Side-chain replacements in an antibody Fv against a bdelloid protein

The target is an AMP-binding enzyme C-terminal domain-containing protein from Bdelloidea.

Target sequence: MIIRGGVNIYPIEIENVIIEHPSVAEAQIFSIPDERYGEEVCAWIKLKPNAPKCEPNDITQFLTDKIAFFKIPKHIRIVDKFIMTPTGKVQKFKLSEAMVHELKERGDSKK

Starting Fv, numbered sequentially along each chain: VH: QVQLVQSGAEVKKPGASVKVSCKASGYTFTFALIHWVRQAPGQGLEWMGWIDPEDGIANYAQKVQGRVTMTADTSTSTAYMDLRSLRSDDTAVYYCARTDPHGIIDVWGQGTTVTVSS VL: DIVMTQTPLSLSVTPGQPASISCKSSQSVVNKFGYIAFYWYLQKPGQPPQLLIYEASKRASGVPDRFSGSGSGTDFTLKISRVEAEDVGIYYCMQTLQNPLTFGQGTKVEIK

All structures and binding outcomes here come from computation, not measurement.

1. What happens when heavy F31D puts an aspartate in place of a phenylalanine in CDR-H1? Predicted binding is improved, and this candidate becomes the incumbent, the design on which the next replacement is made. The starting Fv cannot be placed reliably on the target, whereas heavy Asp31 now forms a backbone hydrogen bond to target Arg36. That bond does not itself require aspartate, but a small acidic group may suit the arginine's surroundings better than a hydrophobic ring.

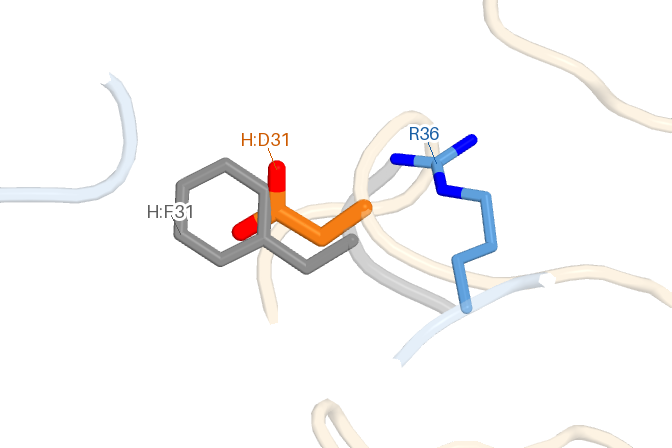
Heavy F31D beside target Arg36, with the old side chain in gray, the new one in orange and the target in blue. The close-ups each come from a single predicted structure, whose polar contacts are dashed; the discussion ignores those that don't recur across predictions.

2. How does the design respond to heavy L33F, which exchanges leucine for an aromatic side chain in the same loop? It comes out behind in the prediction, so leucine stays. Heavy Leu33 rests against target Arg36 and Tyr37, but with phenylalanine the model finds no dependable binding arrangement. The larger, stiffer ring may not fit the available space, though there are no reliable new contacts to confirm this.

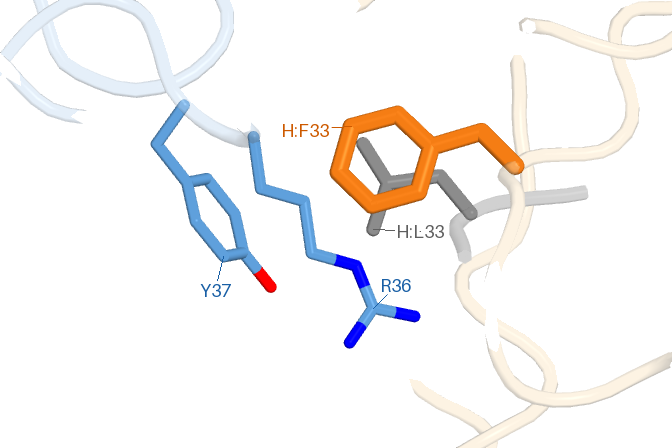
Heavy L33F with target Arg36 and Tyr37.

3. What follows from removing a negative charge in CDR-H2 with heavy D52N? Predicted binding is essentially unchanged, and the incumbent keeps aspartate. Heavy Asp52 forms a salt bridge with target Arg36 and a hydrogen bond with target Tyr37. Asparagine hydrogen-bonds to both, while nearby heavy Asp55 loses its contact with target Phe69. Polar groups of the same shape appear to serve about equally here, charged or not.

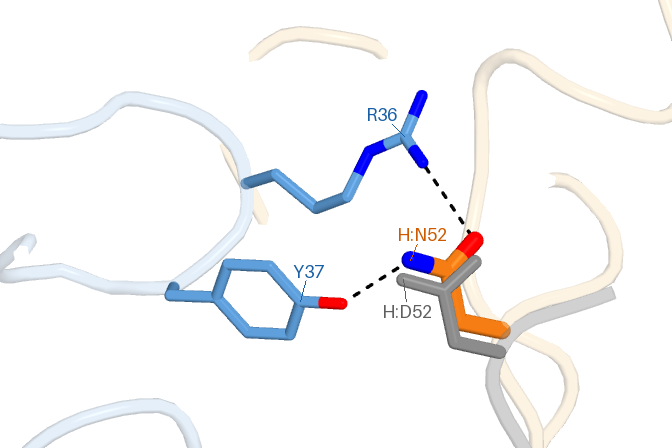
Heavy D52N with target Arg36 and Tyr37.

4. How does light N99Y, a tyrosine in CDR-L3, compare with the incumbent? It is predicted to bind far more weakly and is dropped. Light Asn99 hydrogen-bonds to the backbone of target Gly5, lies against target Gly6 and shares a backbone-to-backbone hydrogen bond with it. With tyrosine, the placement of the Fv becomes uncertain. Glycines allow a close approach to the main chain, and a bulky ring plausibly obstructs it.

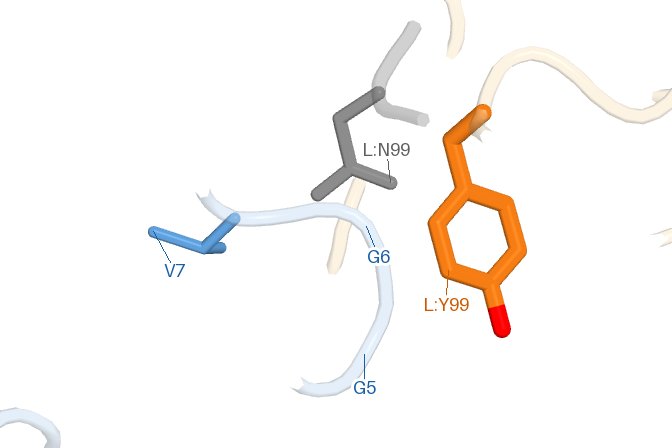
Light N99Y with target Gly5, Gly6 and Val7.

5. What about a small polar side chain at that position, as in light N99S? Predicted affinity again decreases sharply, so asparagine remains. Its contacts with target Gly5 and Gly6 give way to a complex too uncertain to interpret. Excess bulk cannot explain this result, which suggests that the site needs a particular reach and polar shape that neither serine nor tyrosine supplies.

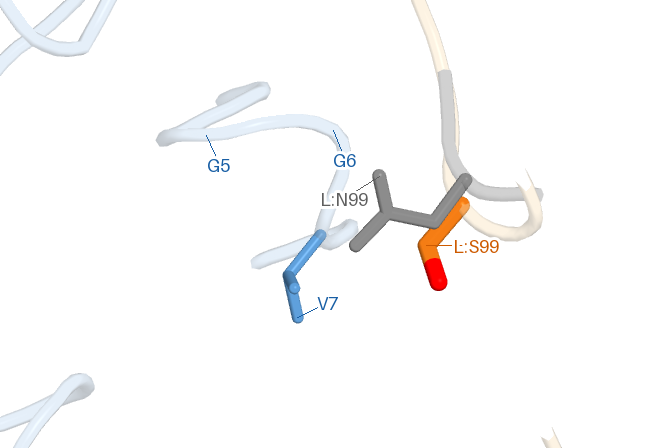
Light N99S with target Gly5, Gly6 and Val7.

6. What does heavy G103F do by adding a ring to CDR-H3? The candidate comes out about level in the prediction and is not carried forward. Heavy Gly103 makes a main-chain hydrogen bond with the backbone of target Glu35. Phenylalanine preserves it and also leans on target Gly5 and Tyr37, but neighbouring heavy His102 loses its hydrogen bond to target Glu35. The gain and loss may cancel.

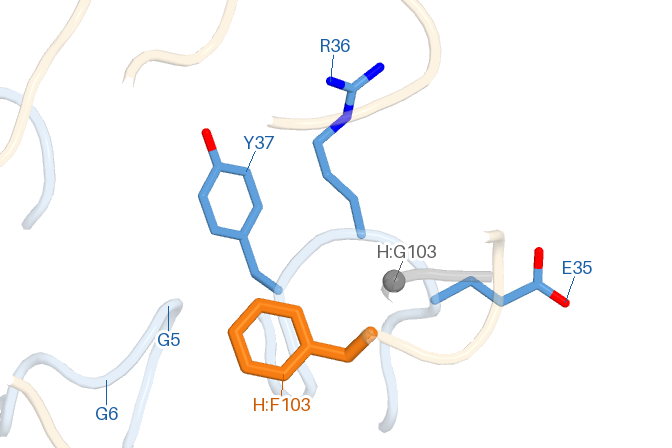
Heavy G103F with target Gly5, Gly6, Glu35, Arg36 and Tyr37.

7. Where does heavy I57H, from isoleucine to histidine in CDR-H2, leave the design? It comes out ahead in the prediction, and heavy His57 joins the incumbent. Both side chains sit against target Phe69, so the contacts alone do not explain the improvement. One possibility is that the flat imidazole meets the phenyl ring more favorably than a branched aliphatic group does.

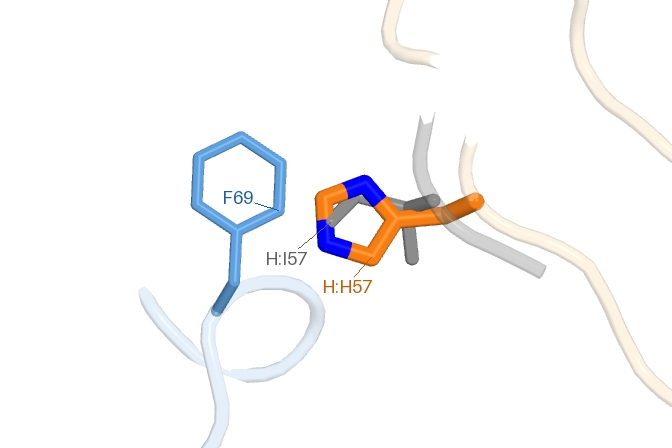
Heavy I57H with target Phe69.

8. What is the effect of light N99Q, which keeps the amide but lengthens the side chain by one carbon? This replacement is expected to hurt greatly and is set aside. Glutamine retains the packing and backbone pairing with target Gly6 but loses the hydrogen bond to the backbone of target Gly5. Taken with tyrosine and serine, it suggests that asparagine's exact size and geometry matter more than simply having an amide.

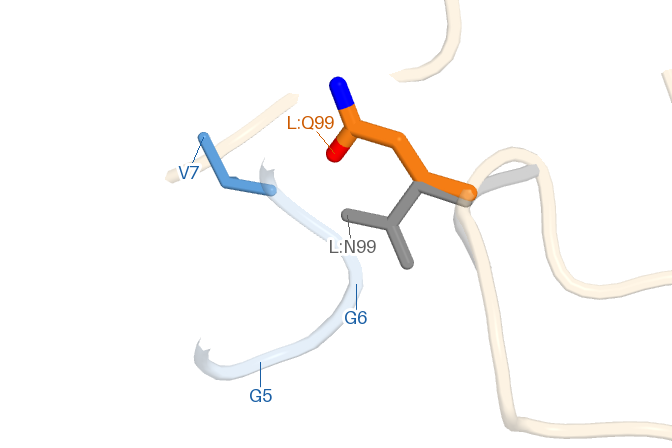
Light N99Q with target Gly5, Gly6 and Val7.

9. How does light L101F fare, with phenylalanine replacing leucine in CDR-L3? Predicted affinity increases, and the candidate takes over as incumbent. Light Leu101 has no consistent contact with the target, while the ring reaches target Gly5 and Gly6. Light Asn99 gives up its hydrogen bond to the backbone of target Gly5, so that bond is not indispensable. Covering the glycines with a flat surface probably more than repays its loss.

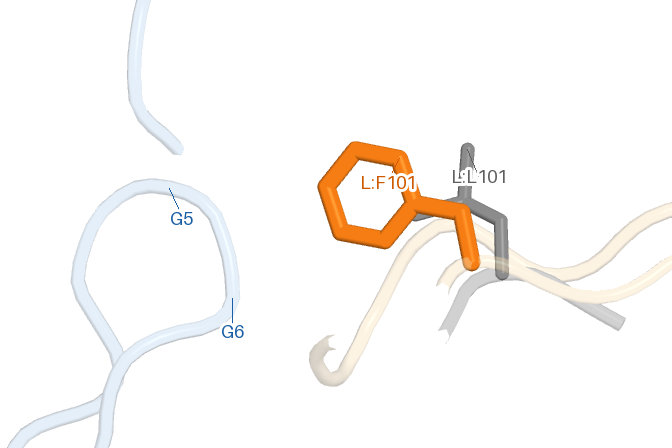
Light L101F with target Gly5 and Gly6.

10. What comes of introducing a positive charge into CDR-L1 through light Y35R? The candidate is predicted to bind more tightly, and the replacement is kept. Light Tyr35 does not engage the target steadily. Arginine hydrogen-bonds to the backbones of target Asp34 and Glu35 and lies along the latter. Its length and hydrogen-bond donors likely account for the gain. The charge may also suit this acidic stretch, although no salt bridge appears.

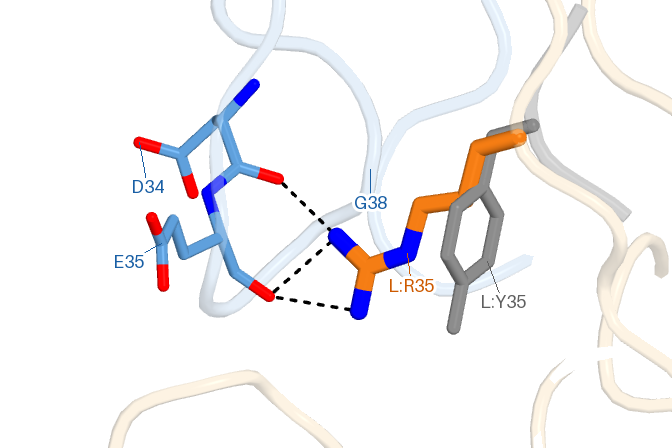
Light Y35R with target Asp34, Glu35 and Gly38.

11. What happens when heavy H102G removes a side chain from CDR-H3? Predicted binding stays about the same, and the incumbent retains histidine. Heavy His102 both hydrogen-bonds to and presses against target Glu35, which glycine only grazes. Those lost contacts seem to contribute little net benefit, perhaps because light Arg35 also holds that glutamate.

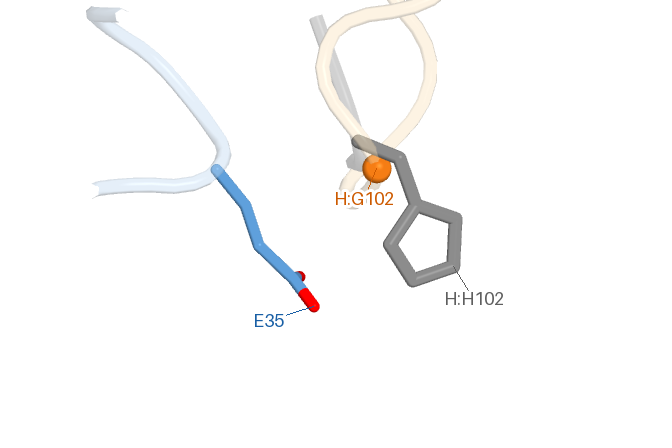
Heavy H102G with target Glu35.

12. How does light F33M, a flexible hydrophobic chain in place of a CDR-L1 ring, affect the design? Predicted binding is greatly reduced, so phenylalanine stays. Light Phe33 spreads across target Ser31, Ile32, Pro33 and Glu39, all in strands. Methionine keeps the others but misses target Glu39, and light Asn31 loses its hydrogen bond to the backbone of target Gly38. The broad, rigid ring may both cover this surface and steady its own loop.

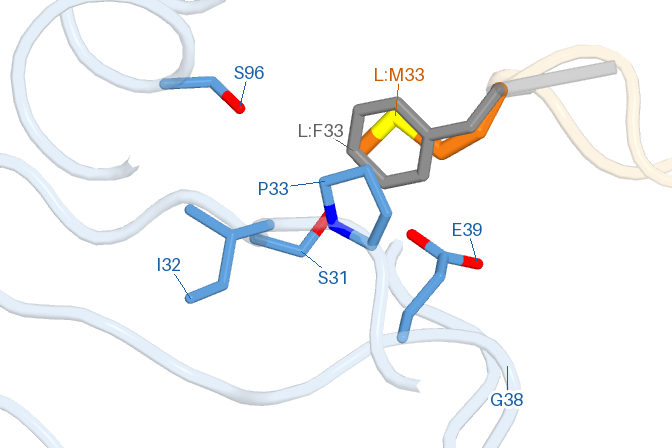
Light F33M with target Ser31, Ile32, Pro33, Gly38, Glu39 and Ser96.

13. With light Arg35 now present, what does returning to leucine through light F101L do? It is expected to hurt, and light Phe101 is retained. The packing against target Gly5 and Gly6 disappears, leaving leucine without a stable target contact. Light Asn99 recovers its hydrogen bond to the backbone of target Gly5, but this apparently does not make up for the missing ring.

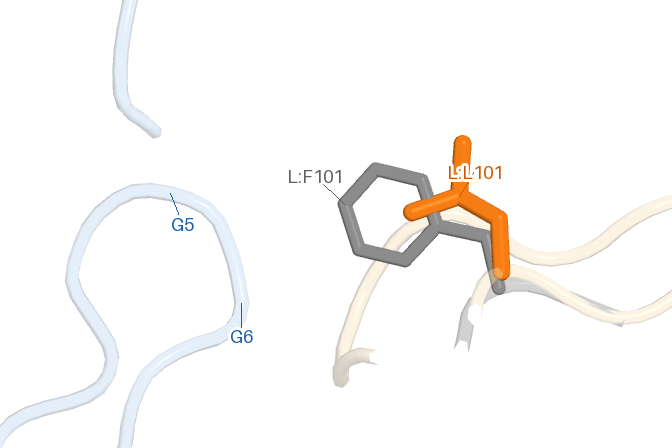
Light F101L with target Gly5 and Gly6.

14. What results from heavy N59W, which puts a large indole in CDR-H2? Predicted affinity decreases, and the incumbent stands. Heavy Asn59 only brushes target Gly5 and Val7, whereas tryptophan settles against target Val7 and Phe70, and light Asn99 regains its bond to the backbone of target Gly5. However, heavy Asp55 comes away from target Phe69, and light Phe101 from target Gly5 and Gly6. The indole seems to make its contacts at the expense of more useful ones.

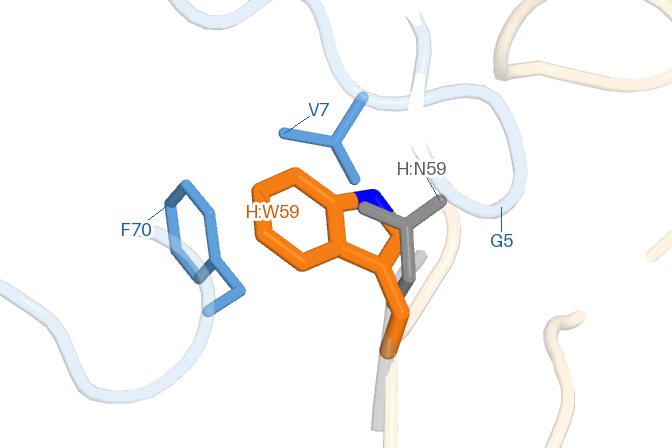
Heavy N59W with target Val7, Gly5 and Phe70.

The best design overall carries heavy F31D+I57H and light Y35R+L101F. It comes out far ahead of the starting Fv in the prediction, and its interface is modelled with confidence.

Final Fv: VH: QVQLVQSGAEVKKPGASVKVSCKASGYTFTDALIHWVRQAPGQGLEWMGWIDPEDGHANYAQKVQGRVTMTADTSTSTAYMDLRSLRSDDTAVYYCARTDPHGIIDVWGQGTTVTVSS VL: DIVMTQTPLSLSVTPGQPASISCKSSQSVVNKFGRIAFYWYLQKPGQPPQLLIYEASKRASGVPDRFSGSGSGTDFTLKISRVEAEDVGIYYCMQTLQNPFTFGQGTKVEIK

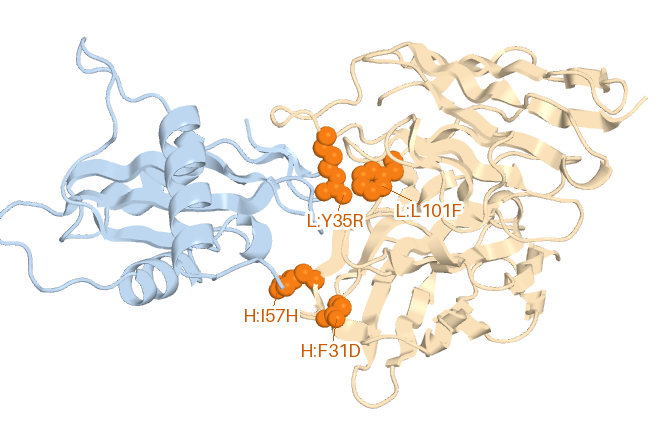
The whole final complex, with the target in pale blue, the Fv in pale orange and the side chains that differ from the start as orange spheres.

The predictions favor a binder that surrounds the target loop from Asp34 to Gly38 with polar partners. Target Arg36 receives salt bridges from heavy Asp52 and Glu54 and backbone hydrogen bonds from heavy Thr30 and Asp31. Aspartate is preferred to phenylalanine at heavy 31, while asparagine does about as well as aspartate at heavy 52. Heavy Leu33 and Trp50 supply packing against target Tyr37, and a long hydrogen-bond donor, light Arg35, reaches the loop's backbone.

Elsewhere, the predictions favor well-placed rings: light Phe33 on the target's strands, light Phe101 over target Gly5 and Gly6, and heavy His57 against target Phe69. Beside the glycines, light Asn99 is strongly preferred to tyrosine, serine or glutamine. The changes to avoid are those replacements of light Asn99, methionine at light 33, leucine at light 101, and added aromatic bulk at heavy 33 or 59. Trimming heavy His102 or enlarging heavy Gly103 makes little predicted difference.